# Antibody mutations at the surface of a cysteine desulfurase

The antibody Fv in this study covered a mixed surface on a Lactobacillaceae cysteine desulfurase: a largely hydrophobic helical face, neighbouring strands, and a loop rich in polar residues. All structures and outcomes were predicted from modelled complexes, and none was measured.

Target: MAFDKQVTIPSDGTYKLSENIKKYTLGDLGFVTNPAGVHVLHRALEPEKALNNAIQLKISINRELTGFKISTVSAGDVVRVDIFKNKNADEIVTLYRFFMDELMTRGVLERVNND

Starting antibody: VH: QVQLVQSGAEVKKPGASVKVSCKASGYTFRMAIINWVRQAPRQGLEWMGMIFPGLGITRYAQKFKDRVTMTRDTSTSTVYMELSSLRSEDTAVYYCARLYQNISPSKGNGYWGQGTLVTVSS VL: DIVMTQTPLSLSVTPGQPASISCRSSESLLKPNAPTLFYWYLHKPGQPPQLLIYLVSNRASGVPDRFSGSGSGTDFTLKISRVEAEDVGVYYCMQSNAFPLTFGGGTKVEIK

This is the structural model for those sequences.
Amino acid sequence: MAFDKQVTIPSDGTYKLSENIKKYTLGDLGFVTNPAGVHVLHRALEPEKALNNAIQLKISINRELTGFKISTVSAGDVVRVDIFKNKNADEIVTLYRFFMDELMTRGVLERVNND
Amino acid sequence: QVQLVQSGAEVKKPGASVKVSCKASGYTFRMAIINWVRQAPRQGLEWMGMIFPGLGITRYAQKFKDRVTMTRDTSTSTVYMELSSLRSEDTAVYYCARLYQNISPSKGNGYWGQGTLVTVSS
Amino acid sequence: DIVMTQTPLSLSVTPGQPASISCRSSESLLKPNAPTLFYWYLHKPGQPPQLLIYLVSNRASGVPDRFSGSGSGTDFTLKISRVEAEDVGVYYCMQSNAFPLTFGGGTKVEIK
């Protein structure tokens, strides 16, 4: 519900929003800015499926670039899904980690070191 | 602007292979699926398969599964479709395209390459 | 495979008159709580196909408002309220609900 600077994802880890985000980078990565100024990304986590037919990574970054939300949701963005306990988790988590790595490489998110 | 630019026309003999390239620009290449579609003379559009360039994941239509290979080179933002054991009925225009959305709508769908005519004749 | 059946196969229209194209899928494209993954493309000679309508009824960027799409389940319709010379070509429906992606057989629209 609220935007946070850090988000912990169970069975994965903690991420924080980078202080050095550039808006053009968000556009390159596929974020869409809604009328409220919120930057929203939806990414299919099942490579053979269209976005609206797939489990999705959803990331929202507030207008001020000071906080974010992250979730994995069912097709159509209806309900939250625990991708780490899905029967097809190997494929889904692989693509999830690919997108999270891209977000970190492009300076949008940072991993908070914890093991 | 999203652009897909394909390699030029090819003439091949039966039994040969052809490799068509599709260079993408105007979006993050690694993040969006590229489809391949062909159209034989006086025929409709036929989906051949897709590639997700970020991981090299491919899915092929059953008709082509044993003869088609789709690859990519992320350093040049280029995907390739190779069709082997060519026969005359493979004569067609081959398109690369972004057909359906695997990402948020900011970089949309409905972008097609210009097409590559492949002619298979003796 | 989902078979997409278009009617008519061809259509000859007086300029300024309406046109209507039907597409029927061999199985329902409805999914609970999800948009219907159904599209219309126009293929003009010498050009790649262009997207006209996405998700049943949404016009793609730059598509005139004389084009409209409708339908649900298995039955879909593309309407052109007033056909113009630039609308000539072959119209295809497409679904992305299931692999393989499949297109209709096409409807050729020409001017009388």
């Amino acid at each position: 519900m609220a935007f946070d600077k850090q988000v912990t994802i169970p069975s994965d880890g903690t991420y924080k929003l980078s202080e050095n985000i550039k808006k053009y980078t968000l556009g390159d990565l596929g974020f869409v800015t809604n009328p409220a100024g919120v930057h929203v990304l939806h990414r299919a986590l099942e490579p053979e499926k269209a976005l609206n037919n797939a489990i999705q990574l959803k990331i929202s970054i507030n207008r001020e670039l000071t906080g974010f939300k992250i979730s994995t949701v069912s097709a159509g963005d209806v309900v939250r899904v625990d991708i780490f306990k899905n029967k097809n988790a190997d494929e889904i988590v692989t693509l999830y980690r690919f997108f999270m790595d891209e977000l970190m490489t492009r300076g949008v998110l940072e991993r908070v070191n914890n093991d | 602007q999203v652009q897909l630019v394909q390699s030029g026309a090819e003439v091949k003999k039966p039994g040969a292979s052809v490799k068509v390239s599709c260079k993408a620009s105007g979006y993050t290449f690694r993040m969006a699926i590229i489809n391949w579609v062909r159209q034989a003379p006086r025929q409709g559009l036929e989906w051949m398969g897709m590639i997700f360039p970020g991981l090299g994941i491919t899915r092929y239509a059953q008709k082509f599964k044993d003869r088609v290979t789709m690859t990519r080179d992320t350093s040049t933002s280029t995907v390739y479709m190779e069709l082997s054991s060519l026969r005359s009925e493979d004569t067609a225009v081959y398109y690369c395209a972004r057909l359906y959305q695997n990402i948020s709508p900011s970089k949309g769908n409905g972008y097609w390459g210009q097409g590559t005519l492949v002619t298979v004749s003796s | 495979d989902i078979v997409m059946t278009q009617t008519p196969l061809s259509l000859s229209v007086t300029p300024g008159q309406p046109a209507s194209i039907s597409c029927r899928s061999s199985e329902s494209l409805l999914k609970p709580n999800a948009p219907t993954l159904f599209y219309w493309y126009l293929h003009k000679p010498g050009q790649p196909p262009q997207l006209l309508i996405y998700l049943v009824s949404n016009r793609a960027s730059g598509v005139p408002d004389r084009f409209s799409g409708s339908g649900s389940g298995t039955d879909f319709t593309l309407k052109i309220s007033r056909v113009e010379a630039e609308d000539v070509g072959v119209y295809y429906c497409m679904q992305s609900n299931a692999f393989p992606l499949t297109f209709g057989g096409g409807t050729k629209v020409e001017i009388k």

H: and L: mark the antibody's heavy and light chains, and residues without a prefix belong to the target. Numbering is sequential along each chain.

At the outset, CDR-H1 and CDR-H2 lay over the helix bearing L95, F98, F99 and E102. CDR-H3 made backbone hydrogen bonds with H42 and A44, while the light chain met the loop from E48 to N53. Each candidate was compared with the parent sequence, the best design up to that point.

## 1. H:R30Y/H:S106G/L:S96R

The H:R30Y/H:S106G/L:S96R candidate ranked far lower than the starting sequence. In CDR-H1, H:R30 had rested against F98 and formed a salt bridge with E102, whereas both serines had only grazed the target. Tyrosine cannot replace that charge pairing, but the candidate could not be placed reliably, so the cause remained uncertain.

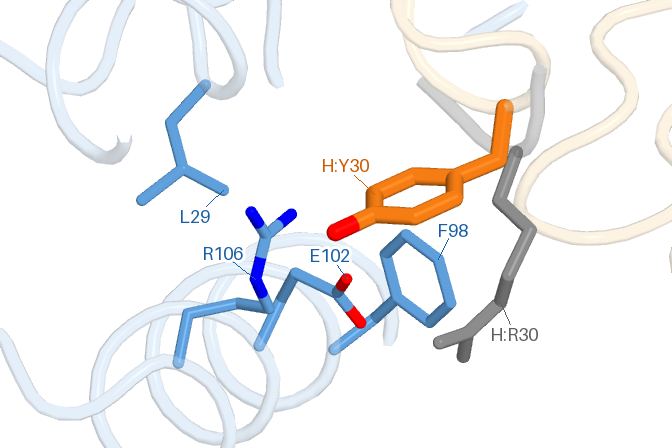
H:R30Y is overlaid on the parent's pose near L29, F98, E102 and R106, with the old side chain gray, the new one orange and target residues blue. Here and below, any dashes link polar atoms that lie close in one sampled model; the discussion ignores those that don't recur across predictions.

## 2. L:S96P

With L:S96P, the modelled interface improved, and this candidate became the parent sequence. Serine and proline alike only brushed A50 from CDR-L3, so contacts did not explain the gain. Proline restricts the backbone and may have steadied the loop.

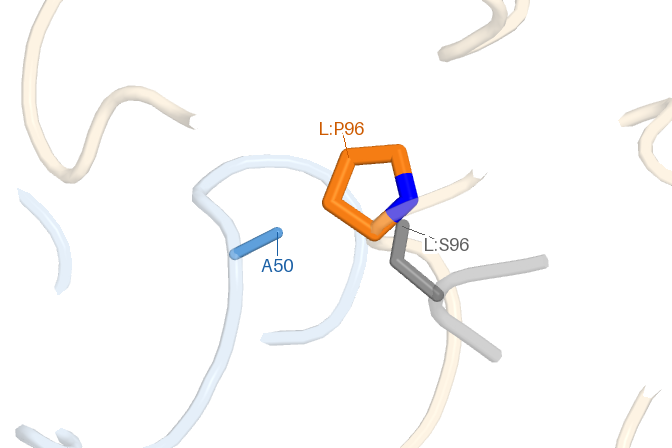
L:S96P is shown beside A50.

## 3. H:I33Y/H:F52L/L:N33G

The combination H:I33Y/H:F52L/L:N33G came out far ahead in the prediction and was carried forward. In CDR-H1, H:Y33 just reached R43 and P47, where isoleucine had made no lasting contact. In CDR-H2, the smaller H:L52 kept F98 but gave up L95 and F99. Position L:33 in CDR-L1 skimmed G76 before and after.

Elsewhere, H:I57 replaced H:L55 against L95, L:K31 gained a hydrogen bond to the N52 backbone, and H:S104 lost those to the G30 and V40 backbones. The antibody may have settled differently as a whole, and no single mutation could be credited.

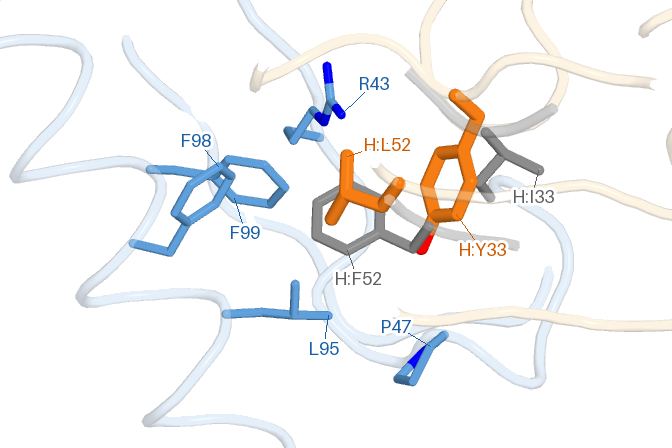
H:F52L and H:I33Y are shown with R43, P47, L95, F98 and F99.

## 4. H:G54Y

H:G54Y underperformed badly in silico. The tyrosine in CDR-H2 pressed against F98, which glycine had hardly reached, but H:T28 lost its contact with L29 and its hydrogen bond to R106. Making room for the ring may have displaced neighbouring CDR-H1.

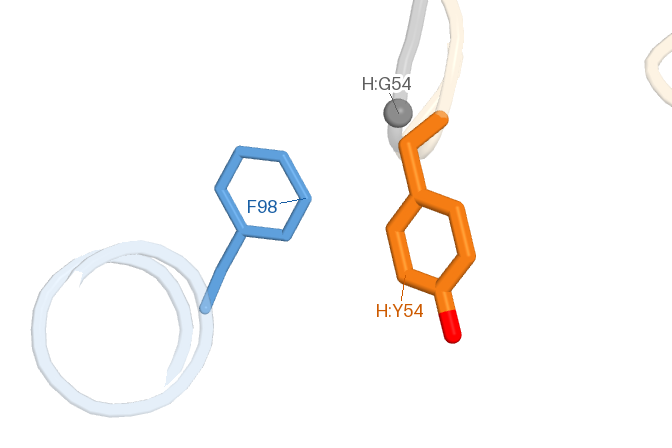
H:G54Y is shown next to F98.

## 5. H:L55I

H:L55I ranked about level with the parent sequence and was not retained. Both aliphatic side chains lay against F98, consistent with their similar size and hydrophobicity. H:L52 picked up F99 while H:R30 lost F98, changes that may have offset each other.

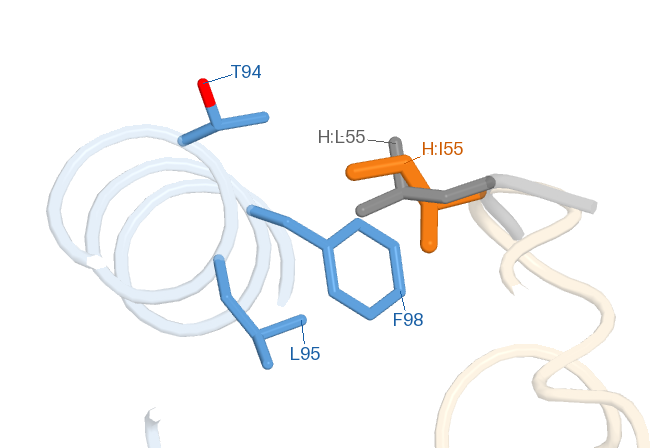
H:L55I is shown with T94, L95 and F98.

## 6. H:Q101M

The modelled interface deteriorated with H:Q101M. Neither glutamine nor methionine did more than graze L51 from this CDR-H3 position, although H:N102 and H:I103 gained contact with that leucine. The contacts offered no clear reason for the decline.

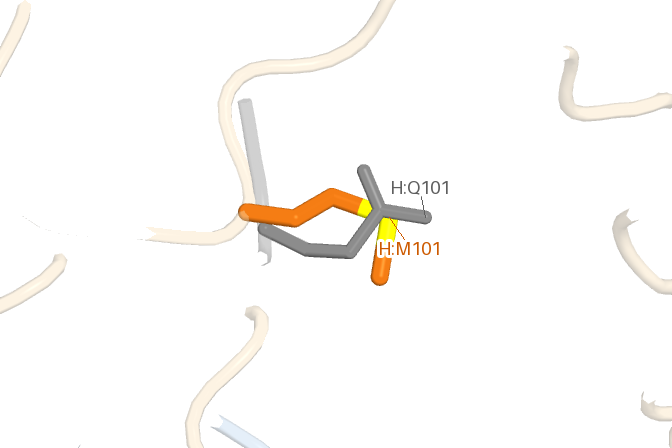
H:Q101M is shown with no target residue close enough to be drawn.

## 7. H:Y33D

H:Y33D came out behind in the prediction, so tyrosine stayed. Aspartate formed a salt bridge with R43, replacing the ring's faint contacts with R43 and P47. One possible explanation is that stripping water from the carboxylate cost more than the charge pair returned.

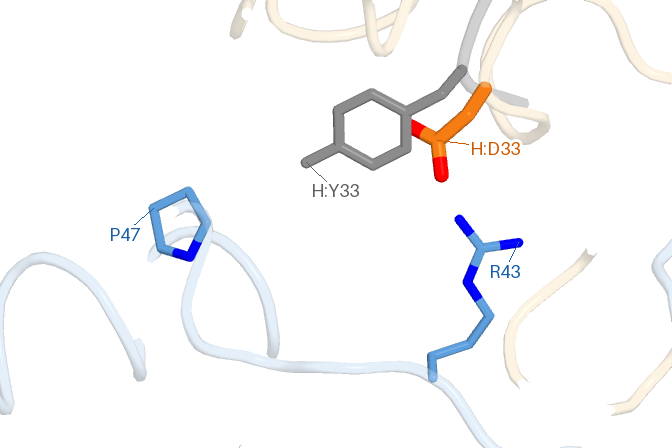
H:Y33D is shown alongside R43 and P47.

## 8. H:S106L

The H:S106L candidate ranked lower than the parent sequence. Serine in CDR-H3 had lightly touched F31 and V32, whereas leucine settled against L29 and G30. Contacts also appeared elsewhere, including H:L55 with L95 and H:N102 with L51, but H:T28 lost L29. Leucine may have competed with CDR-H1 for the same patch.

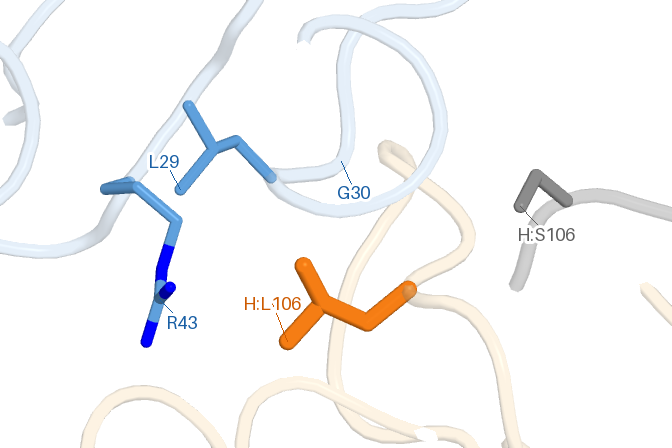
H:S106L is shown near L29, G30 and R43, with the parent overlaid on the candidate's pose.

## 9. H:I103Y

H:I103Y outperformed the parent sequence in silico and was carried forward. Isoleucine in CDR-H3 had leaned on G30. Tyrosine instead nestled against H42, L51 and N52 and hydrogen-bonded to N52 and Q56. An aromatic ring tipped with a hydroxyl appeared well suited to this partly hydrophobic, partly polar site.

Nearby, H:Y100 gained packing with L51 and H:S104 with G30, although L:K31 lost its hydrogen bond to the N52 backbone.

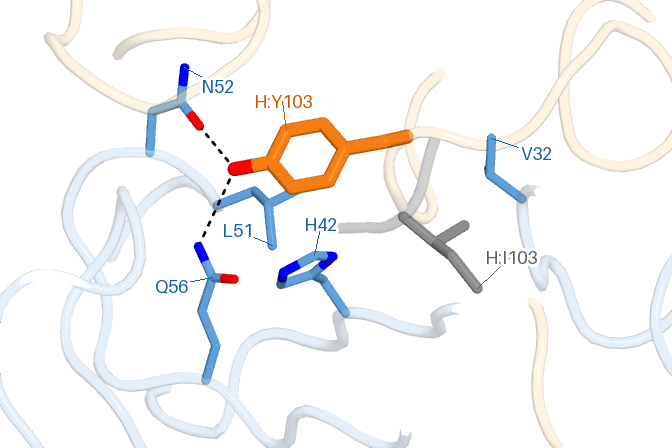
H:I103Y is shown among V32, H42, L51, N52 and Q56, with the parent overlaid on the candidate's pose.

## 10. H:Y100K/H:N102P/L:P35E

With H:Y100K/H:N102P/L:P35E, the modelled interface deteriorated sharply. H:Y100 had lain against L51 and hydrogen-bonded to its backbone, but lysine found no stable partner. Proline at H:102 contacted L51 in place of G30 and R43. In CDR-L1, the backbone hydrogen bond from L:P35 to N52 gave way to a glancing contact.

H:Y103 also lost its hydrogen bond to N52. Disruption around L51 and N52 plausibly outweighed new hydrogen bonds from H:T28 and L:K31, though the mutations' effects could not be separated.

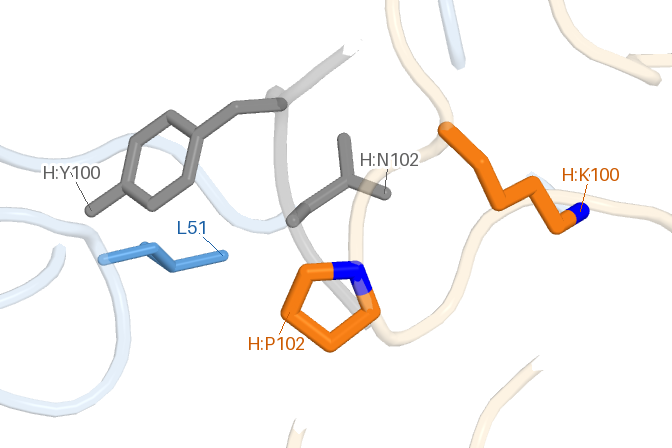
H:N102P and H:Y100K are shown near L51, with the parent overlaid on the candidate's pose.

## 11. H:G54D/H:Y100N/H:Y103F

H:G54D/H:Y100N/H:Y103F fell far behind in the prediction. H:D54 put a charge against hydrophobic F98, and H:N100 lost the tyrosine's hold on L51. Lacking the hydroxyl, H:F103 made no hydrogen bonds to N52 or Q56 and only skimmed H42 and L51. Any of these changes could have contributed, and new light-chain contacts with L51 and N52 did not compensate.

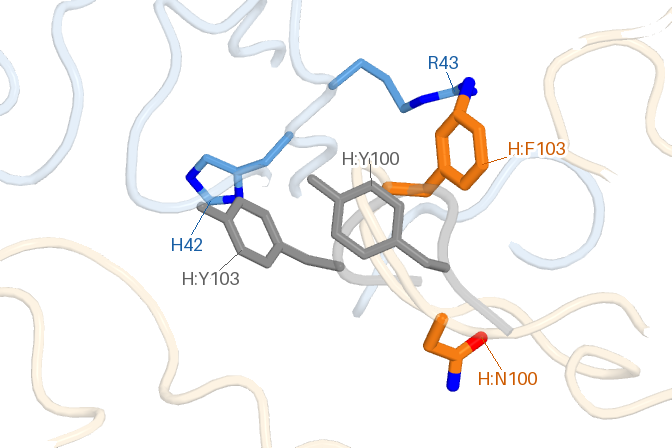
H:Y103F and H:Y100N are shown near H42 and R43, with the parent overlaid on the candidate's pose.

## 12. H:G54N

H:G54N underperformed the parent sequence in silico. Asparagine lay against F98 while H:R30 lost contact with that ring, and a new salt bridge from H:K107 to D28 did not rescue the candidate. Since every replacement tried at H:54 appeared in a lower-ranked candidate, the loop may depend on glycine's small size or backbone freedom.

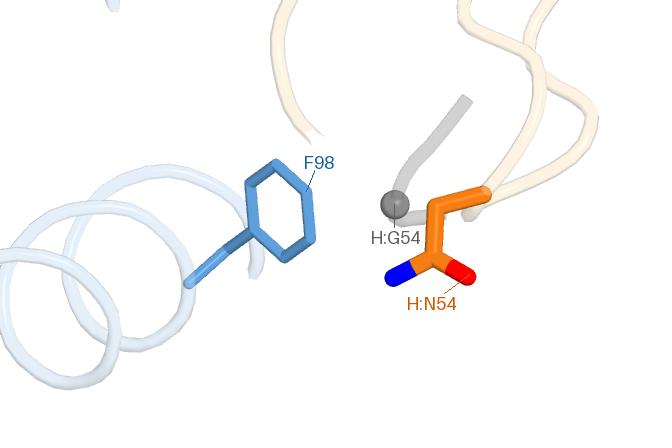
H:G54N is shown beside F98.

## 13. H:T28K

The ranking was essentially unchanged by H:T28K, and threonine was kept. It had hydrogen-bonded to D28 and R106 and touched L29. Lysine instead lay along R106, bringing like charges together. A salt bridge gained between H:K107 and D28 may have balanced those costs.

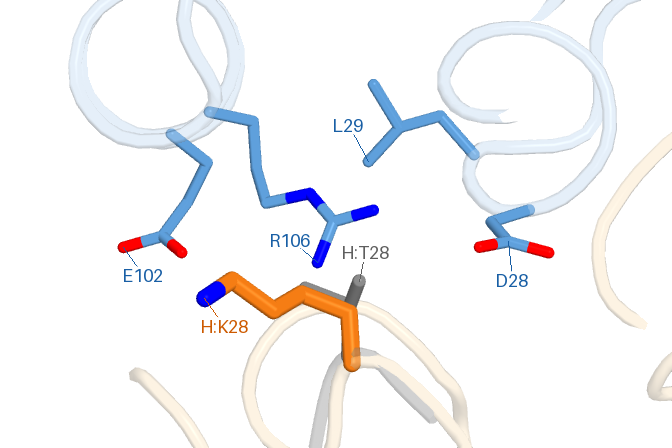
H:T28K is shown with D28, L29, E102 and R106.

## 14. L:K31L

L:K31L ranked lower than the parent sequence. Lysine in CDR-L1 had spanned N52 and A75, whereas leucine kept only N52. H:Y100 also lost its packing with L51, and H:Y103 its hydrogen bond to Q56. The longer, charged side chain may have suited this polar edge better and helped seat CDR-H3.

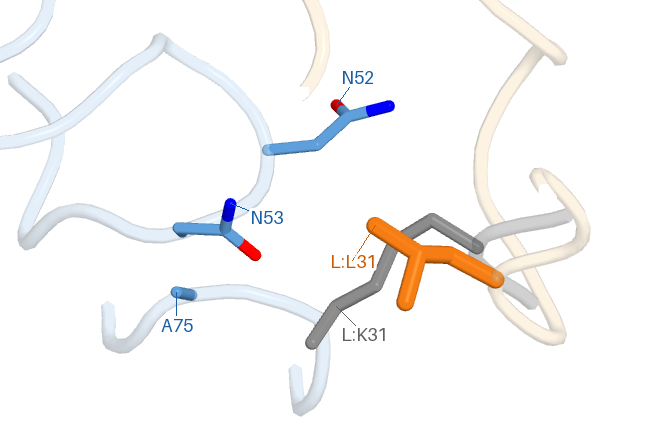
L:K31L is shown with N52, N53 and A75.

## The resulting antibody

Candidate 9 was the best overall and ranked far higher than the start, with a confidently predicted interface. It carried H:I33Y/H:F52L/H:I103Y/L:N33G/L:S96P.

Final antibody: VH: QVQLVQSGAEVKKPGASVKVSCKASGYTFRMAYINWVRQAPRQGLEWMGMILPGLGITRYAQKFKDRVTMTRDTSTSTVYMELSSLRSEDTAVYYCARLYQNYSPSKGNGYWGQGTLVTVSS VL: DIVMTQTPLSLSVTPGQPASISCRSSESLLKPGAPTLFYWYLHKPGQPPQLLIYLVSNRASGVPDRFSGSGSGTDFTLKISRVEAEDVGVYYCMQPNAFPLTFGGGTKVEIK

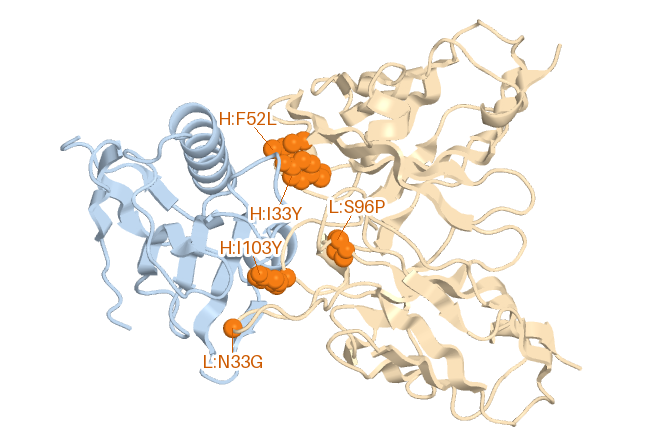
The whole complex is shown with the target pale blue, the antibody pale orange and side chains that differ from the start as orange spheres.

## What the predictions favored

On the helical face, the predictions favored hydrophobic cover for L95, F98 and F99, supplied by H:M31, H:L52, H:L55 and H:I57. Arginines met the nearby acids, H:R30 pairing with E102 and H:R59 with E48.

Around L51 and N52, they favored side chains that both pack and hydrogen-bond. The clearest case was tyrosine at H:103, while support for H:Y100 came only from combined mutations. Lysine was preferred to leucine at L:31, and L:P35, L:L37, L:N97 and L:F99 lined the same target loop. Proline at L:96 helped with little direct contact, and H:I33Y/H:F52L/L:N33G helped as a set.

The predictions argued against replacing H:G54, and against aspartate at H:33, methionine at H:101 or leucine at H:106. Each of those changes added contacts in a candidate that ranked lower, so a new contact was worth keeping only when the modelled interface improved as a whole.